Interviewer: The target is an ester cyclase from a Solirubrobacterales bacterium, and the binder is a nanobody.

Target sequence: MSSTINSSIDVALRTQLDYYGEGRYDLAEEVVTADYVDHEAPPGTPAGPEGANAVLRWLRGAFNDLSYQVKDAFGDGDRVAIRLITRGTHTGEFMGKPATGRSFEMEAIHLYRIENGRVAEHWAKRDDLALAHQIGLFE

Starting nanobody: DVQLQESGGGLVQAGGSLRLSCAASGSLTGGNLAGWWRQAPGKEREFVARIVLGTYIRLADSVKGRFTISIDSAENTLALQMNRLKPEDTAVYYCFAQERKKYWGQGTQVTVSS

Structure prediction before any mutation:
């Protein structure tokens, strides 16, 4: 039996790797829907491309070399999960701590809902404790 | 570290074909992104094609229907089949892989004459 991988996985991978992974703010309207909701974003984050760019700016403000190594991708209908390793260097303020210059890597799973060729919703589960220890947040 | 070595570039007439190859020292399919970028004189490096997890292919709009990207897992090589070449495809073509870091080959020149 062979099943065709649907285009939702391609949309999620473009969002994860080209948008977030390359810091391509200019892609926001292309990759997310107008009413996009990031369930991981701070309260008060706008919907849609404006909110996506706010999150990306915050991430890149803290870790200017943020990158992703995809380990798994699966989809079913309009839902996509991506397991990946996140890597970066603590080059700006993060969670109240000034830049330490320390590097980190942490595993994460990102879940996307795709609508009309764009991401409509995002969730993530991240090994934030590993990140925190590696950049010394508790020191 | 991953070492990447391109081959297969050269001079070709418009409408012709070329096949680029990239030998890699690390796995090209195990969760890695592998692909091709190109740079024409006086221009920024631009995306051509990529494979993620050895399965998920994306091609730049300018090459869709003309270029094909593939991985030979047994030989651990990345290939770019370029058909119906145009003078605007003239560039140095770079093999790219991303594992822990981003790795680039040294480039191979493709020149398409009218």
């Amino acid at each position: 039996m062979s099943s065709t991988i649907n285009s939702s996985i391609d949309v999620a991978l473009r969002t994860q790797l080209d948008y977030y992974g390359e810091g391509r703010y200019d892609l926001a309207e292309e990759v997310v829907t107008a009413d996009y909701v990031d369930h991981e974003a701070p309260p008060g984050t706008p919907a849609g491309p404006e909110g996506a760019n706010a999150v990306l700016r915050w991430l890149r403000g803290a870790f200017n070399d943020l990158s992703y190594q995809v380990k798994d991708a699966f989809g079913d209908g309009d839902r996509v999960a991506i397991r990946l390793i996140t890597r970066g260097t603590h080059t700006g303020e993060f969670m109240g701590k000034p830049a330490t210059g320390r590097s980190f890597e942490m595993e994460a799973i990102h879940l996307y809902r795709i609508e009309n060729g764009r991401v409509a919703e995002h969730w993530a589960k991240r090994d934030d404790l590993a990140l925190a220890h590696q950049i010394g947040l508790f020191e | 570290d991953v070492q990447l070595q391109e081959s297969g570039g050269g001079l070709v007439q418009a409408g012709g074909s070329l096949r680029l190859s990239c030998a890699a020292s690390g796995s090209l399919t195990g969760g890695n992104l592998a692909g091709w970028w190109r740079q024409a004189p006086g221009k920024e490096r631009e995306f051509v094609a990529r494979i993620v997890l050895g399965t998920y292919i994306r091609l730049a709009d300018s090459v869709k229907g003309r270029f094909t990207i593939s991985i030979d897992s047994a030989e651990n090589t990345l290939a770019l089949q370029m058909n119906r070449l145009k003078p605007e495809d003239t560039a140095v073509y770079y093999c790219f892989a991303q594992e822990r870091k981003k790795y680039w080959g040294q480039g191979t020149q493709v020149t398409v004459s009218s």

What surface does the binder cover?

Designer: A helical face and the strands beside it. The target's helix presents hydrophobic I9, L13 and L17 alongside charged D10, R14 and D18, while its strands contribute S67 through A73, plus R87. Numbering is sequential along each chain, rather than following an antibody scheme. All structures and binding outcomes here are computed predictions, not measurements.

Interviewer: With the starting design as the baseline, what does L53A in the binder's CDR2 do?

Designer: The predicted effect is strongly negative. The leucine lies against the target's V70, K71, D72 and A73, and with alanine no reliable binding pose emerges. A lone methyl group probably cannot cover that stretch of strand.

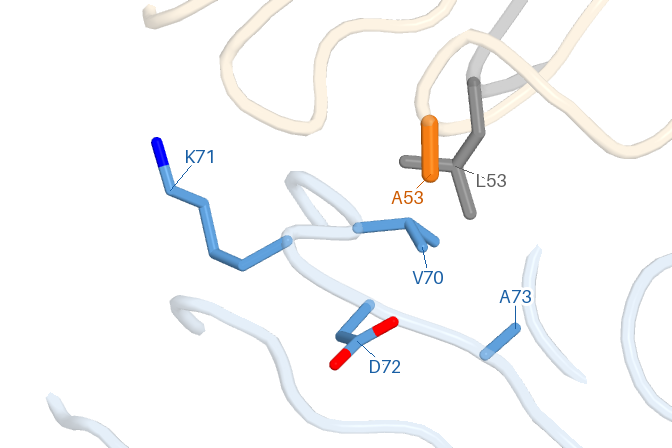
L53A beside target V70, K71, D72 and A73, with the old side chain gray, the new one orange and target residues blue. Only one of the repeated predictions is pictured each time, with dashes for its possible hydrogen bonds; the discussion ignores those that don't recur across predictions.

Interviewer: What about N32T/Y56S, in CDR1 and CDR2?

Designer: That has a negative predicted effect. Binder N32 hydrogen-bonds to target Q69, and binder Y56 rests on target I9 and L13. The variant's placement is uncertain. Shortening either side chain could cost its contact, so neither takes the blame alone.

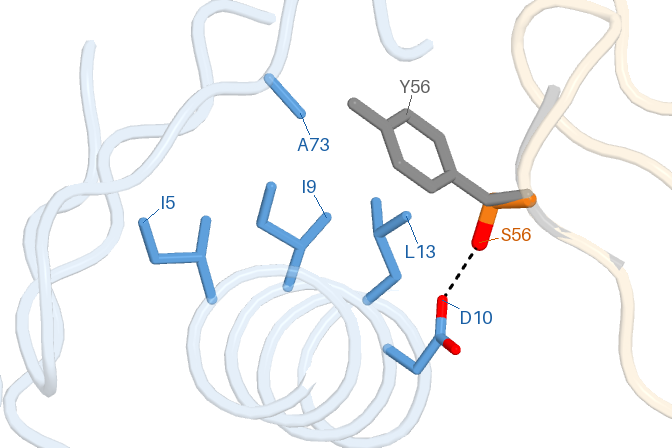
Y56S with target I5, I9, D10, L13 and A73.

Interviewer: And R50T/L53I, both in CDR2?

Designer: The prediction is strongly negative, with no dependable pose. Threonine cannot replace binder R50's salt bridge to target D18. Isoleucine branches closer to the backbone than leucine and may fit the strand differently, but these changes aren't separated.

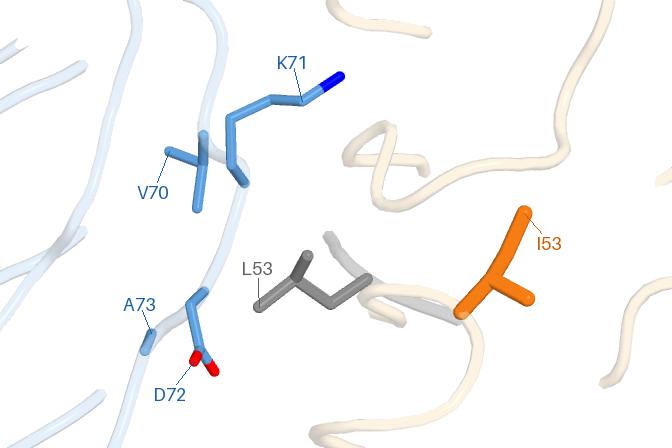
L53I with target V70, K71, D72 and A73.

Interviewer: How does Y56P fare?

Designer: Its predicted effect is strongly negative, and the binder has no clear position. Proline removes the aromatic ring covering target I9 and L13. It also constrains the backbone, which may distort CDR2.

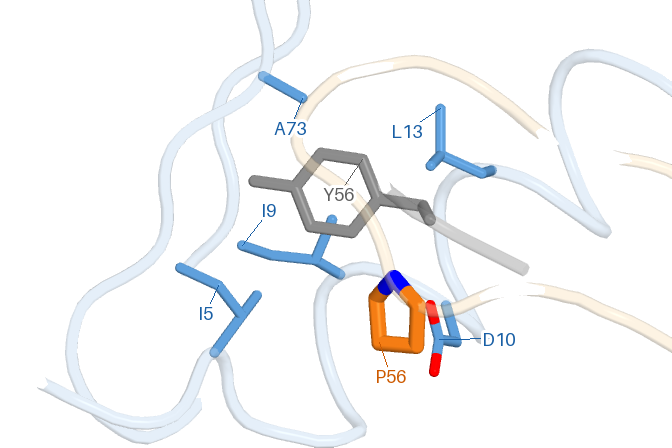
Y56P laid onto the earlier design's pose, with target I5, I9, D10, L13 and A73.

Interviewer: What happens with V52F, also in CDR2?

Designer: A large negative effect is predicted. The valine nestles against target L13 and V70, where helix meets strand. With phenylalanine the complex becomes uncertain, suggesting too little room for a ring.

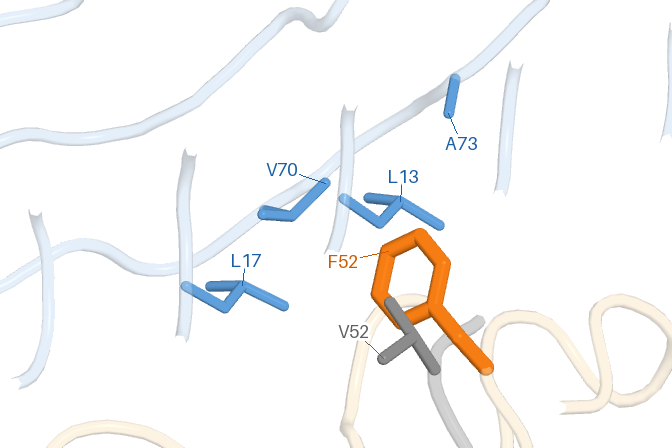
V52F with target L13, L17, V70 and A73.

Interviewer: And T55K in the same loop?

Designer: The predicted effect is positive, so this becomes the baseline. Neither threonine nor lysine touches the target consistently, leaving the gain unexplained by contacts at this position.

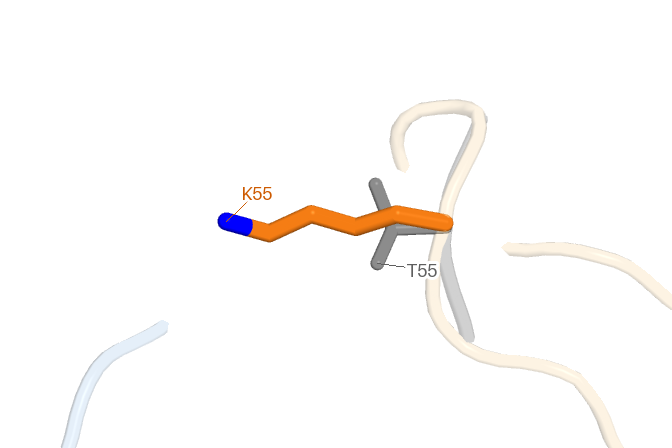
T55K, with no target residue close enough to be drawn.

Interviewer: What does G31M/R58D do, in CDR1 and CDR2?

Designer: It is strongly negative in the prediction, with no trustworthy pose. Binder G31 only grazes target Q69, V70 and K71. Binder R58 leans on target R14 despite their shared charge. Aspartate might seem to suit R14, but it is shorter and could be repelled by target D10 and D18. Methionine's share is unknown.

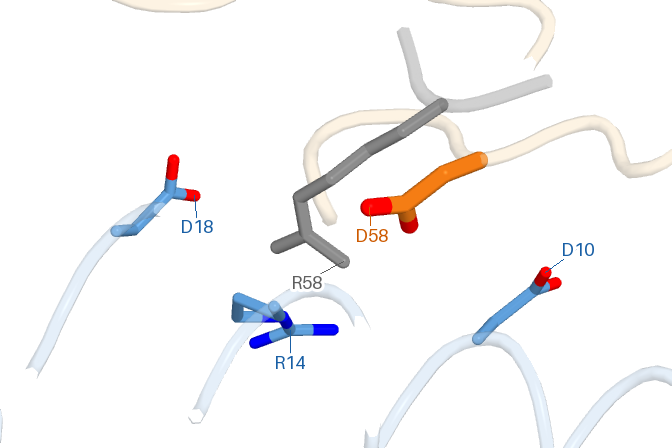
R58D with target D10, R14 and D18.

Interviewer: How about Y56L/R100Y, in CDR2 and CDR3?

Designer: Here the predicted effect is strongly negative. In this baseline, binder Y56 covers target I9 and L13 and hydrogen-bonds to the A73 backbone. Binder R100 lies against target R87 and forms a salt bridge with E105. The variant finds no convincing placement, and losing either the ring or the bridge could contribute.

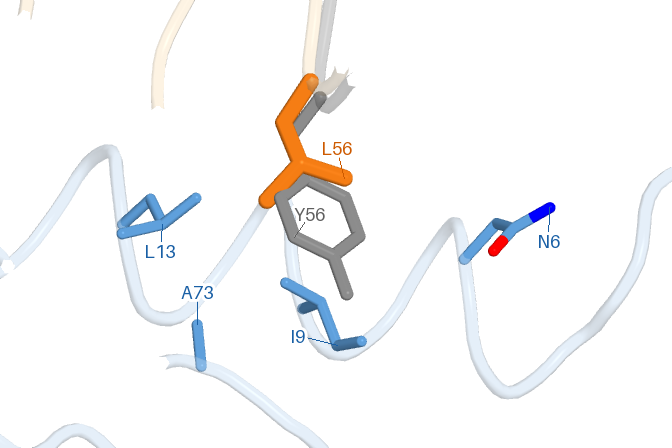
Y56L with target N6, I9, L13 and A73.

Interviewer: And R50N/L53E/R100Y?

Designer: The predicted effect is strongly negative, and the pose is unresolved. The variant removes the arginines paired with target D18 and E105, and replaces the leucine beside target V70 and D72 with an acid. Repulsion from D72 is plausible, though no change is isolated.

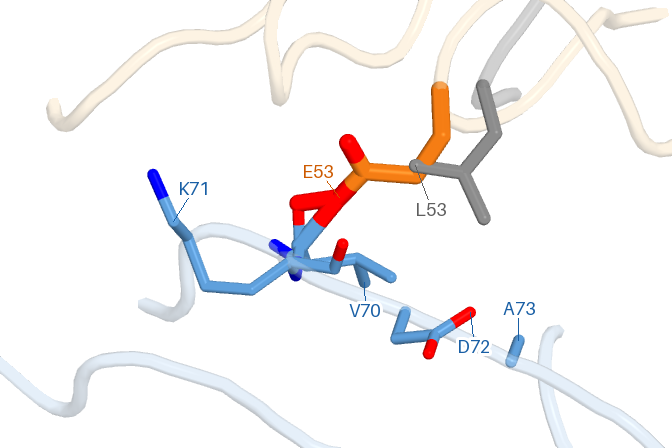
L53E with target V70, K71, D72 and A73.

Interviewer: What about A34V/E99G/R100D, in CDR1 and CDR3?

Designer: A positive effect is predicted, and all three enter the baseline. Binder position 34 makes no consistent contact with either side chain, and 99 only brushes target Q69 and R87 before and after. D100 gives up the bridge to target E105 and lightly touches Q69 and R87. Removing a positive charge beside R87 may help, but the credit belongs to the combination.

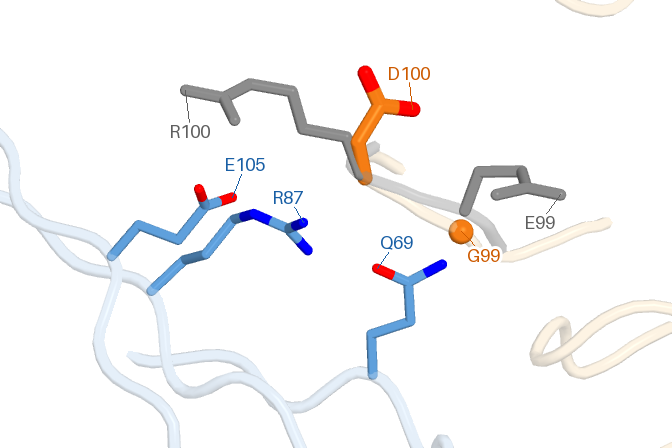
R100D and E99G with target Q69, R87 and E105.

Interviewer: What does Y56F/Q98L do?

Designer: The predicted effect is neutral, so the baseline stays. Phenylalanine keeps the packing against target I9 and L13 but loses the hydrogen bond to A73. In CDR3, Q98 skims target S67 and Y68, while leucine skims only Y68. Binder G99 gains a backbone hydrogen bond to target R87, so small gains and losses may cancel.

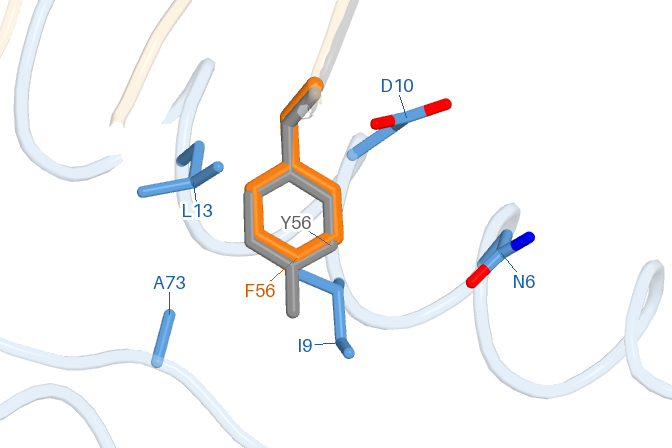
Y56F with target N6, I9, D10, L13 and A73.

Interviewer: And K101R in CDR3?

Designer: Its predicted effect is neutral, and it isn't kept. Both side chains are positively charged, and neither holds a lasting contact with the target.

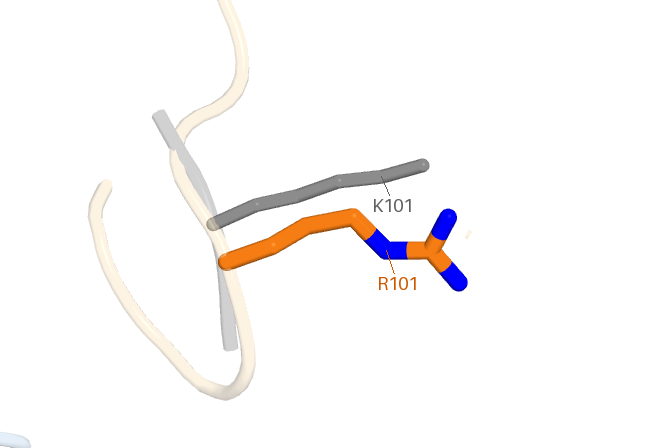
K101R, with no target residue close enough to be drawn.

Interviewer: How does R50K compare?

Designer: The effect is predicted to be negative. Lysine retains the salt bridge to target D18, while the one between binder K102 and target E22 disappears. Charge alone seems insufficient at 50, where arginine's reach and broad, flat tip may position the binder better.

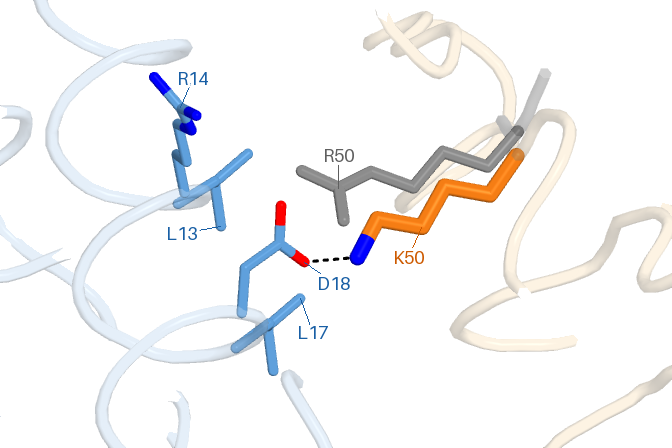
R50K with target L13, R14, L17 and D18.

Interviewer: What about L28I/Y56F, in CDR1 and CDR2?

Designer: This pair has a positive predicted effect and joins the baseline. Binder position 28 has no persistent target contact either way. F56 trades the hydrogen bond to target A73 for packing against it, while still covering I9 and L13. Binder R58 also gains a salt bridge to target D10. The hydroxyl looks dispensable, but Y56F with Q98L is neutral, so phenylalanine can't take sole credit.

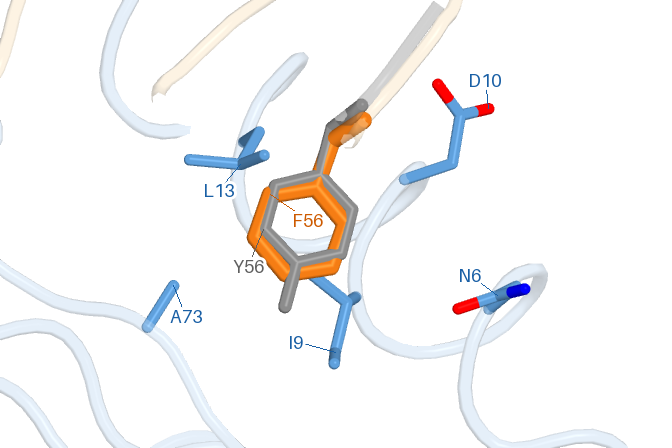
Y56F with target N6, I9, D10, L13 and A73.

Interviewer: And R50I?

Designer: The predicted effect is strongly negative, leaving no credible pose. Isoleucine cannot form the salt bridge to target D18. Together with the lysine variant, this suggests that both charge and shape matter here.

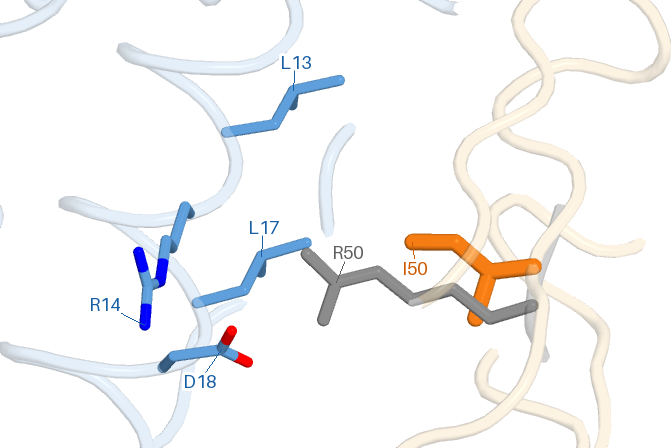
R50I with target L13, R14, L17 and D18.

Interviewer: What happens with G31F in CDR1?

Designer: The prediction is positive, making this the baseline. Glycine grazes target V70 and K71, whereas phenylalanine makes no regular contact. Elsewhere, the binder's G99 backbone and D100 gain hydrogen bonds to target Q69, and D100 forms a salt bridge with R87, although binder K102 loses its bridge to E22. The benefit seems indirect, perhaps through a shift in how the loops sit.

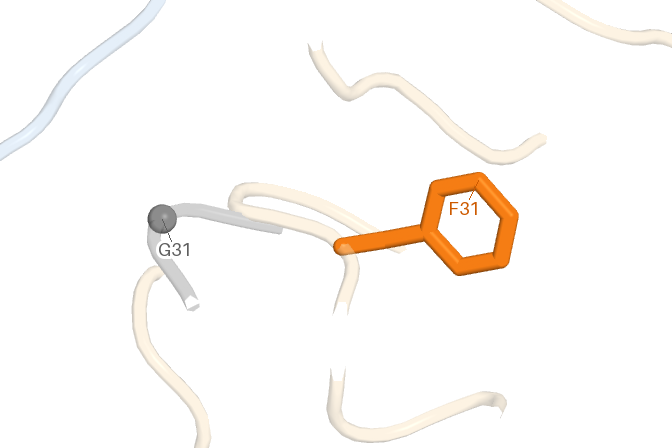
G31F with the old binder laid onto the new pose and no target residue close enough to be drawn.

Interviewer: And V52L/F56N/D100V?

Designer: Its predicted effect is strongly negative, with no well-defined complex. Leucine adds bulk against target L13 and V70, asparagine replaces the ring over I9, L13 and A73, and valine cannot keep the polar links to Q69 and R87. Any of these could be responsible.

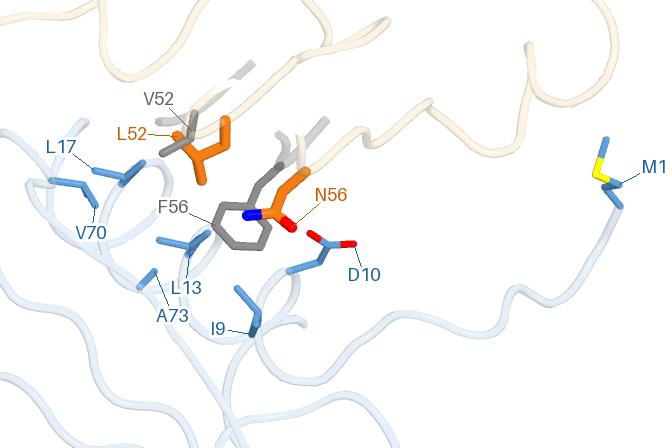
F56N and V52L with target M1, I9, D10, L13, L17, V70 and A73.

Interviewer: Which design is best overall?

Designer: The one carrying L28I/G31F/A34V/T55K/Y56F/E99G/R100D. Its predicted effect relative to the start is strongly positive, and its interface is modelled with confidence.

Final nanobody: DVQLQESGGGLVQAGGSLRLSCAASGSITGFNLVGWWRQAPGKEREFVARIVLGKFIRLADSVKGRFTISIDSAENTLALQMNRLKPEDTAVYYCFAQGDKKYWGQGTQVTVSS

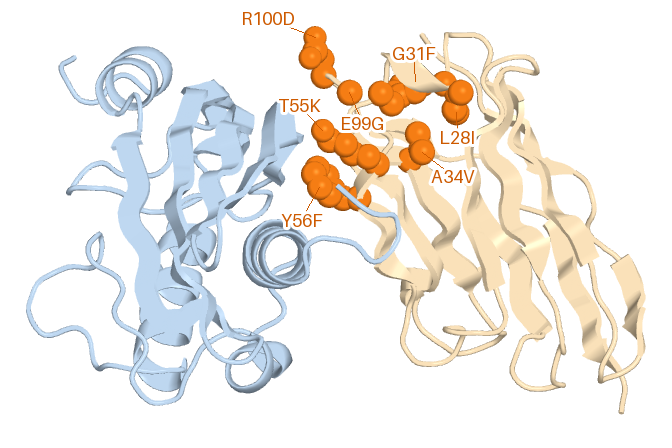
The final complex, with the target pale blue, the binder pale orange and side chains differing from the start as orange spheres.

Interviewer: So what does this target want from a binder?

Designer: The predictions favor a closely fitted hydrophobic centre in CDR2: compact V52 against target L13 and V70, L53 along V70 to D72, and an aromatic ring at 56 over I9, L13 and A73. Beside it, they favor arginine at 50, pairing with target D18 and resting on L17. The best design also keeps R58, which reaches target D10.

Along the strands, the favored design offers polar partners. Binder N32, D100 and the G99 backbone hydrogen-bond to target Q69, N32 and Q98 bond to the backbones of V70 and Y68 respectively, and D100 pairs with R87. Positions without steady contacts, such as 31 and 55, can help too.

The predictions argue against a bulky ring at 52, alanine at 53, proline at 56 and replacing R50, even with lysine. Other non-aromatic residues at 56 and an acid at 53 or 58 also look risky, though that evidence comes only from combined changes.